The target is a YCII-related domain-containing protein from Actinomycetota.

Target sequence: MFLLRATYNRPIEEVDQLLEGHKAWIMKNFDEGRILLTARQVPLTGGIILARGESAEEMWAMLEEDPFKSSGMADYEVLEYAPVRAAEGVEGLLED

Starting nanobody, numbered sequentially along the chain: QVQLVESGGGSVQPGESLRLSCQASGRDFSSYSMAWYRQAPGKQRELVARILPSGSTIYGDSAWGRFTISRDNTRNTVYLQMTSLNVEDTAVYYCNGRLYPKNLSVRPEKYWGRGTQVTVSS

Predicted structure:
Amino acid sequence: MFLLRATYNRPIEEVDQLLEGHKAWIMKNFDEGRILLTARQVPLTGGIILARGESAEEMWAMLEEDPFKSSGMADYEVLEYAPVRAAEGVEGLLED
Amino acid sequence: QVQLVESGGGSVQPGESLRLSCQASGRDFSSYSMAWYRQAPGKQRELVARILPSGSTIYGDSAWGRFTISRDNTRNTVYLQMTSLNVEDTAVYYCNGRLYPKNLSVRPEKYWGRGTQVTVSS
């Protein structure tokens, strides 16, 4: 389980210019079952992505296809978590 | 439910090439994220290459530019074409399969093959 935390390097008005490409990248990875959740930070200085994969290397490869990352508009952190408990109905968040 | 069988390993000299194959048995191969990992004696297992259901590929640092992963969904097979082999590529190579169901009440699936030995020596 990975938490991908984005921090914007530029004003939100400039970030919004890449939003369509960013959304397309998100939807592709949702369809592949790799992204589970995206959320905006409040106040809006960035966001998070909750993702599944085998390694941080896989996450960095996925992020290089994100227009926010490849343009330098946002910096990412990749944090790995081993899920311990999940609510009923979302047990699929648990991994070996 | 899914079994993975690697083949194509063997002994070669530095600079030579090998092609590894992994045959998957079971259903829905095209939905699996397929990968090659390797483990040398005394080292941790590391990613060599991954190919997603979309055909997108991810390469580990050691494989960059020398190795190519591909898949044939009609034959339920994933390949690793290795070129310019060197002694540091000596390892057991493992096939891996992962399925990430969109239904979050279902756990992800993970399968490993038994491995195939690759030995590079002069």

All structures and binding changes here are computed predictions, not measurements.

The first trial combines Y100A, K102R, L104I and S105N in the binder's CDR3. Y100 lies against the target's G33, R52 and G53 and hydrogen-bonds to E54. K102 bonds to the backbone of target D31, while L104 and S105 follow the target's G89 to G92 stretch. Is predicted binding lower or higher afterward? Far lower, with no reliable pose. Losing the tyrosine ring is a plausible cause, but the mutations cannot be separated. The starting design remains the reference, the best so far.

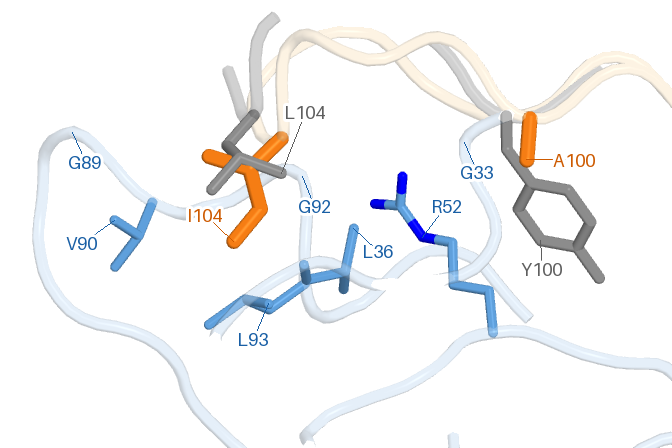
L104I and Y100A near target G33, R52 and V90, with old side chains gray, new ones orange and target residues blue. Each close-up shows one of several predicted models, with close polar atoms joined by dashes; the text goes by what most predictions agree on, which may be fewer bonds.

Next come Y100E and P108E, the latter replacing a CDR3 proline that rests on target G92. In which direction does predicted binding move? Sharply downward, and the binder cannot be placed with confidence. The target carries E54 and E95 nearby, so added negative charge may be repelled, on top of the loss of the ring. Neither mutation is kept.

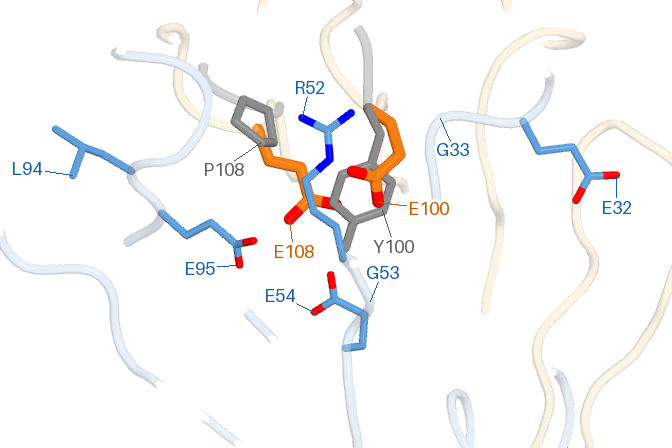
Y100E and P108E laid onto the earlier pose, near target R52, E54 and E95.

In CDR2, binder R50 touches target E54 and forms a salt bridge with E58. Does R50F reduce the predicted affinity? No, it raises it, and this becomes the reference. F50 lies against E58, and the binder's framework Y37 now meets target E54 and S55, hydrogen-bonding to the serine, although binder R98 loses its bridge to E54. Exposed salt bridges often contribute little, and a ring against the glutamate's carbon chain, together with the framework contact, may be worth more.

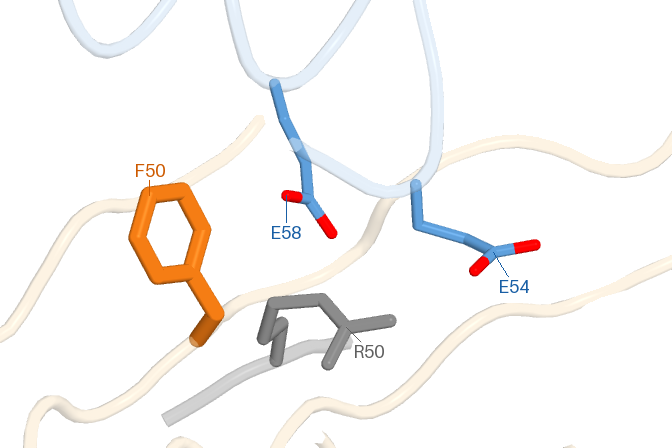
R50F beside target E54 and E58.

Binder I58, also in CDR2, sits against A61 and E65 on a target helix. Would the binder be expected to bind better or worse after I58L? Neither, it should be similar. Leucine reaches the same residues, with small gains elsewhere, so the two isomers seem interchangeable in this setting. The reference keeps isoleucine.

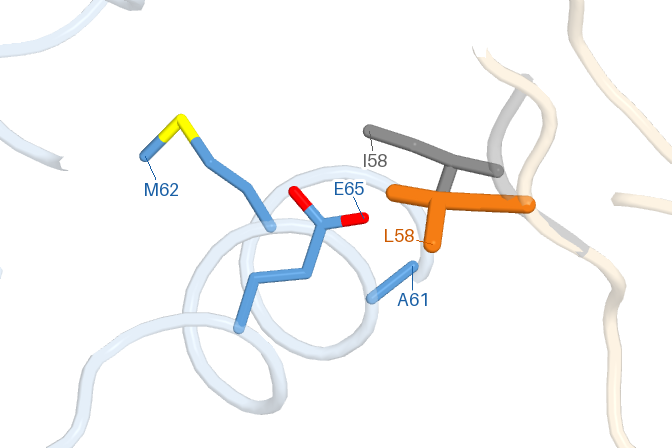
I58L against target A61, M62 and E65.

Now take S56I, T57L, N96Q and Y100R together. Binder S56, T57 and N96 only graze target K28, E65 and E54, respectively, whereas Y100 nestles against G33, R34 and R52 and bonds to the backbone of G53. Is the prediction better, worse or a tie? Much worse, without a dependable pose, so all are dropped. An arginine at 100 would face the target's own arginines, which makes it a suspect, though the other mutations may contribute.

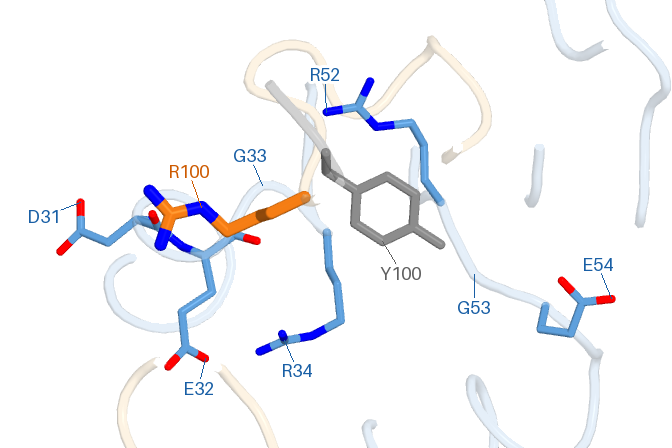
Y100R laid onto the earlier pose, among target G33, R34, R52 and G53.

In CDR2, binder S54 hydrogen-bonds to target E32, and S56 lies at the edge of K28. Is modelled binding lower or higher after S54F with S56V? Lower, and the reference stands. V56 makes fuller contact with K28, but F54 merely brushes E32, and binder Y37 eases away from target S55. Phenylalanine has no hydroxyl to offer a carboxylate, so the lost hydrogen bond may outweigh the added nonpolar contact.

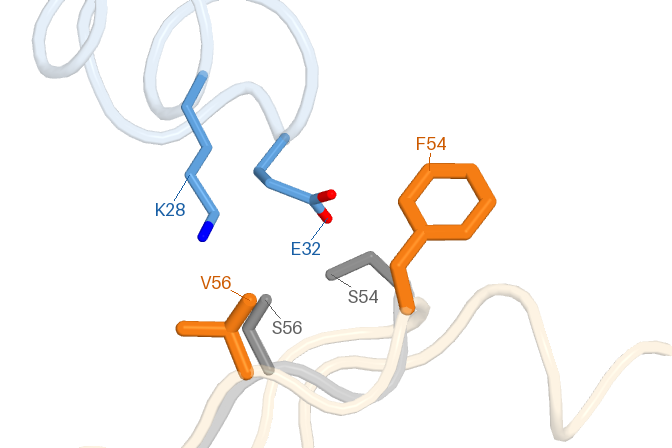
S54F and S56V beside target E32 and K28.

The next trial pairs Y100P with K110R. Binder Y100 still holds the target's G53 backbone, and K110, late in CDR3, forms a salt bridge with target E95. Which way does computed binding go? Steeply down, with no trustworthy pose, and the pair is discarded. K110R preserves the charge, whereas proline removes the ring and constrains the loop backbone, making Y100P the likelier cause.

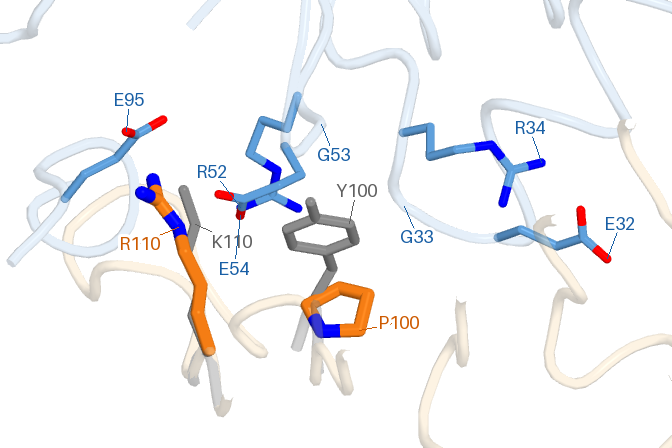
Y100P and K110R laid onto the earlier pose, near target R52, G53 and E95.

Binder L52 in CDR2 leans on target E32 and R34, while P108 now only skims R52, G92 and L94. Does L52Y with P108S reduce the predicted affinity? No, it increases it, and both enter the reference. Y52 keeps the leucine's partners, extends to target K28 and hydrogen-bonds to N29. S108 remains peripheral, and binder R98 trades its bridge to target E58 for one to E54. A large ring with a polar tip seems suited to this polar helix end, although the trial does not isolate it.

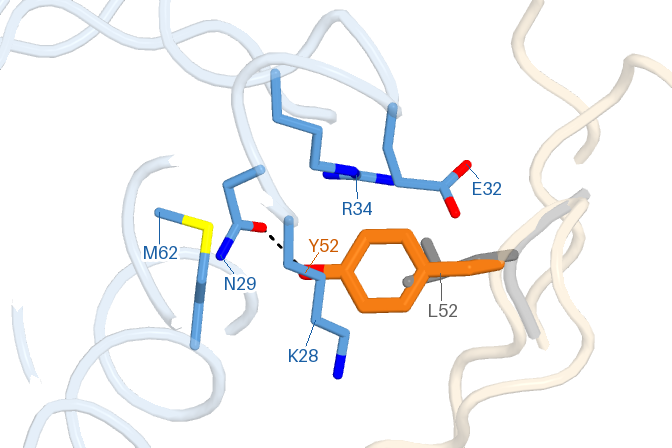
L52Y among target K28, N29, E32 and R34.

Consider I58L again, now with Y59H, V106T and K110R. Binder I58 covers target A61, M62 and E65, while Y59, V106 and K110 have only glancing contact with A61, G92 and E54, respectively. Should predicted binding be better or worse? Better, and all four are carried forward. L58, H59 and T106 keep much the same contacts as their predecessors, but R110 forms a salt bridge with target E54. That bridge is the most visible gain, yet it cannot be credited alone.

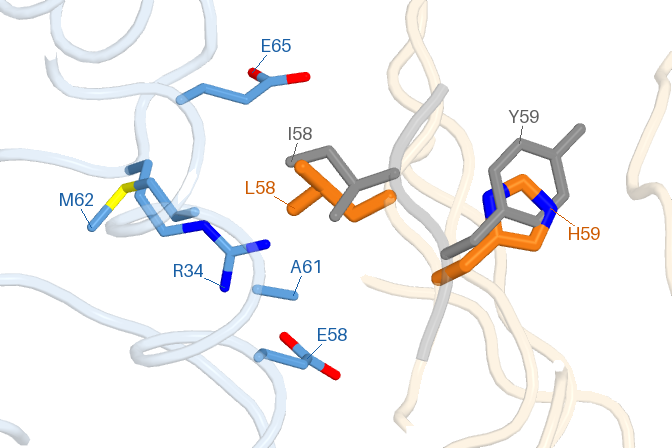
I58L and Y59H near target E58, A61, M62 and E65.

Suppose Y52L, L58I, H59Y and T106V restore the original residues at those positions. Binder Y52 currently hydrogen-bonds to target N29 and R34, L58 spans A61, M62 and E65, and H59 and T106 touch only lightly. Does the model call this better, worse or a tie? Far worse, so the reference holds. L52 cannot make the tyrosine's hydrogen bonds, I58 misses M62, Y59 has no stable partner, and binder R98 swings from target E54 to E58. R110 is still present, so it evidently cannot sustain the gains by itself.

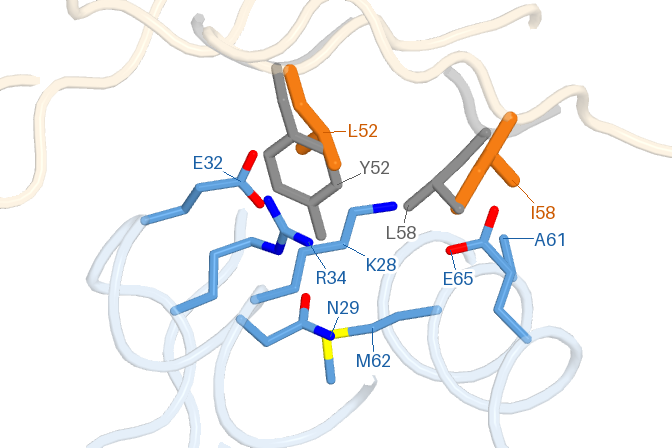
Y52L and L58I near target N29, R34, A61 and M62.

What if only L58I and H59Y are made, replacing the leucine on the target helix and the histidine just within reach of A61? Is predicted binding lower or higher? Much lower, and they are not kept. I58 retains target A61 and M62 but loses E65, while Y59 stays marginal. Such modest shifts do not explain so large a drop. Since I58L alone was neutral earlier, either H59 matters more than its contacts suggest or the value of leucine depends on its neighbours.

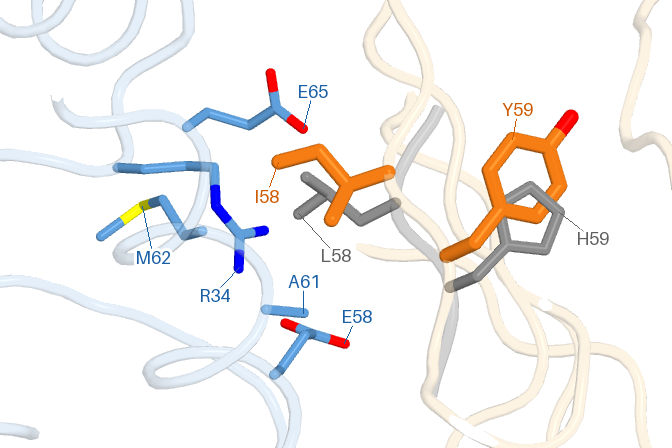
L58I and H59Y near target A61, M62 and E65.

S54P alone replaces the CDR2 serine that hydrogen-bonds to target E32. What is the direction of the predicted change? Strongly downward, with no convincing pose, so serine stays. Proline, like the earlier phenylalanine, lacks the hydroxyl. It also removes a backbone NH and may distort the turn, which could explain the larger loss.

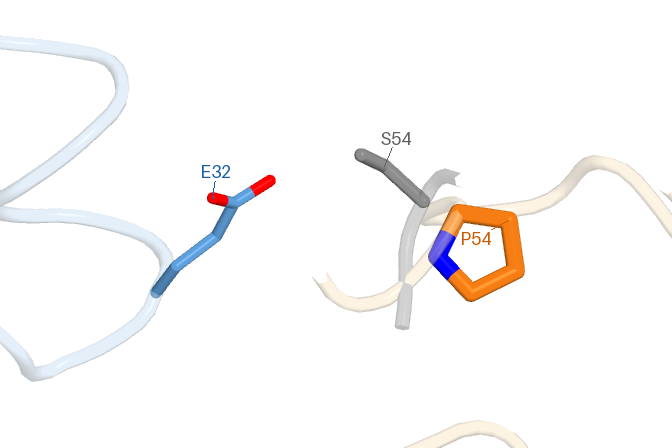
S54P beside target E32.

Binder K102 hydrogen-bonds to the backbone of target F30 and D31. Does K102F reduce the expected affinity? Yes, severely: the complex no longer settles into a clear pose, and lysine is retained. These residues end a helix, where exposed carbonyls welcome a positively charged donor. Lysine probably caps that end, which a phenyl ring cannot do.

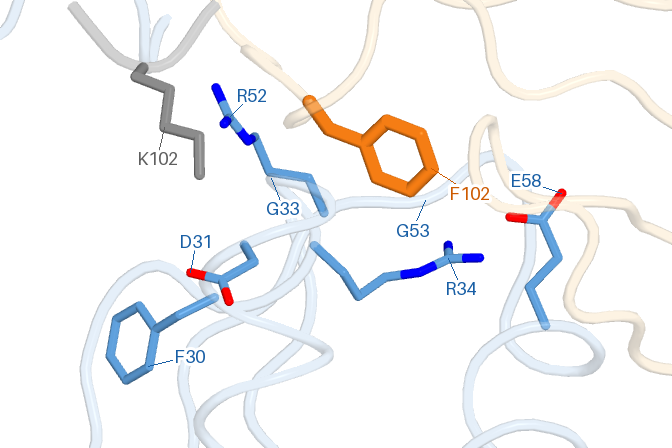
K102F laid onto the earlier pose, near target F30 and D31.

Binder L104 contacts the target's hydrophobic L36, V90 and L93, and its backbone bonds to that of G92. Would modelled binding be better or worse with L104P? Neither, it is about the same, and the reference keeps leucine. P104 preserves the V90 contact and the G92 bond but gives up L36 and L93. Binder S105 loses its backbone bond to target G89, while R107 gains contact with L94. The surviving backbone bond may matter more here than a full-sized side chain.

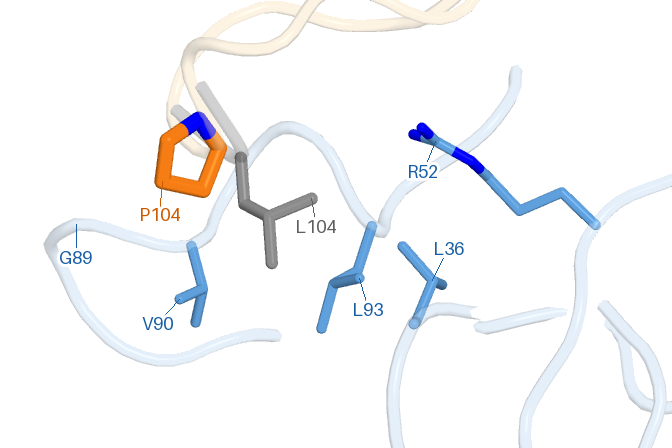
L104P near target L36, V90 and L93.

Y100L, on its own, replaces the tyrosine that lies against target R52 and bonds to the G53 backbone. Is the forecast better, worse or a tie? Far worse, with the pose again uncertain, so tyrosine remains. This isolates position 100 and shows that hydrophobic bulk is not enough in the model. Leucine, like the alanine, glutamate, arginine and proline tried here, lacks the combination of aromatic face and hydroxyl that this site seems to need.

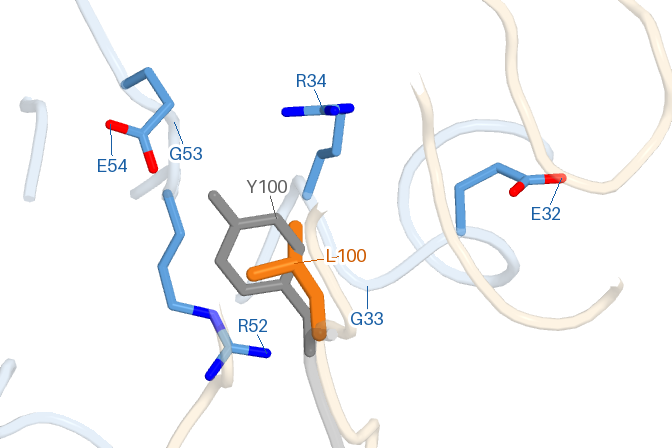
Y100L laid onto the earlier pose, near target R34, R52 and G53.

Back in CDR2, binder L58 rests on target A61, M62 and E65. Is computed binding lower or higher after L58Y? Far lower, and leucine stays. Y58 touches the same residues, but binder Y37 loses contact with target E58, and F50 with R34. Despite new hydrogen bonds from CDR3, the bulkier ring may be levering its neighbours off the target.

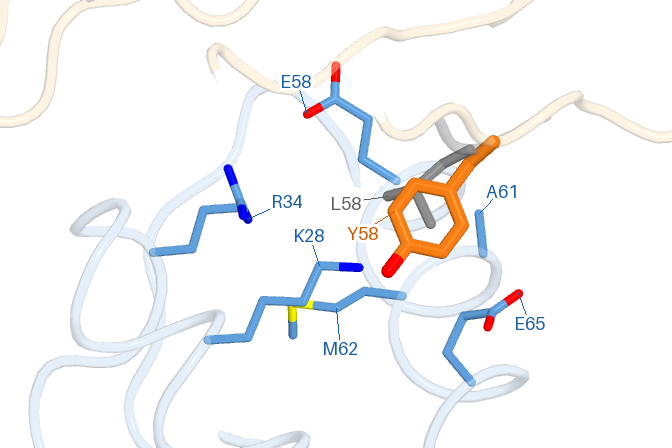
L58Y near target R34, E58, A61, M62 and E65.

Now combine S56T with L58K. Binder S56 hydrogen-bonds to target K28, and L58 holds its place on the helix around M62. Which way does predicted binding shift? Well downward, so neither is adopted. K58 gains a salt bridge with target E65 but leaves M62, and T56 scarcely reaches K28. Binder Y52 also loses target N29 and E32, and F50 loses R34. Either mutation could be responsible, but the new charge pair apparently cannot repay the disturbance across CDR2.

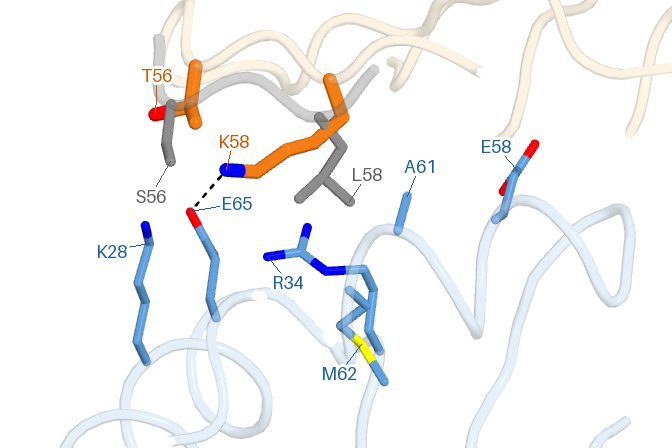
L58K and S56T near target K28, M62 and E65.

The best design overall comes from the ninth trial and carries R50F, L52Y, I58L, Y59H, V106T, P108S and K110R. It is predicted to bind far better than the start, with a confidently modelled interface.

Final sequence: QVQLVESGGGSVQPGESLRLSCQASGRDFSSYSMAWYRQAPGKQRELVAFIYPSGSTLHGDSAWGRFTISRDNTRNTVYLQMTSLNVEDTAVYYCNGRLYPKNLSTRSERYWGRGTQVTVSS

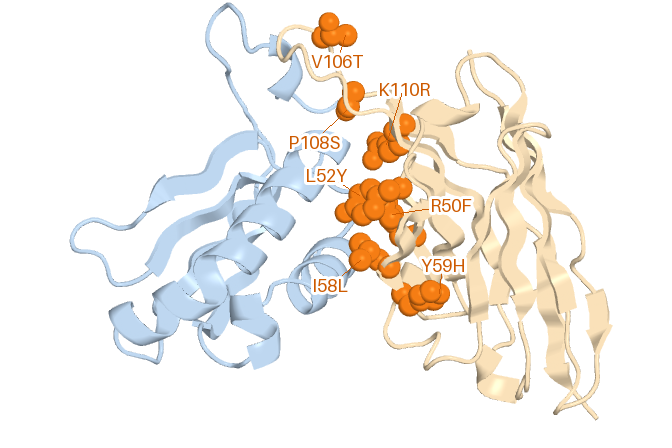
The whole final complex, with the target pale blue, the binder pale orange and side chains that differ from the start as orange spheres.

So what does this target want from a binder? In CDR3, the predictions favor a tyrosine at 100 against the target's R52 and G53, and a lysine at 102 for the backbone of F30 and D31. Binder R98 and R110 meet target E54 with positive charge, though neither was tested alone. Position 104 bonds to the target's G92 backbone and accepts leucine or proline.

In CDR2, the predictions favor phenylalanine over arginine at 50, with framework Y37 and L47 engaging the target's S55 to E58 stretch. They also favor a tyrosine at 52 reaching target N29 and R34, small hydroxyl-bearing serines at 54 and 56 for E32 and K28, and a leucine at 58 over A61, M62 and E65, paired with histidine at 59. The evidence for 52, 56 and 59 comes only from combined mutations.

The predictions argue against every tested replacement of Y100, a phenyl ring at 102, proline at 54 and a bulky ring at 58. Although the target's surface is rich in glutamates, they also caution against adding or keeping a salt bridge at the expense of close packing and well-placed hydrogen bonds.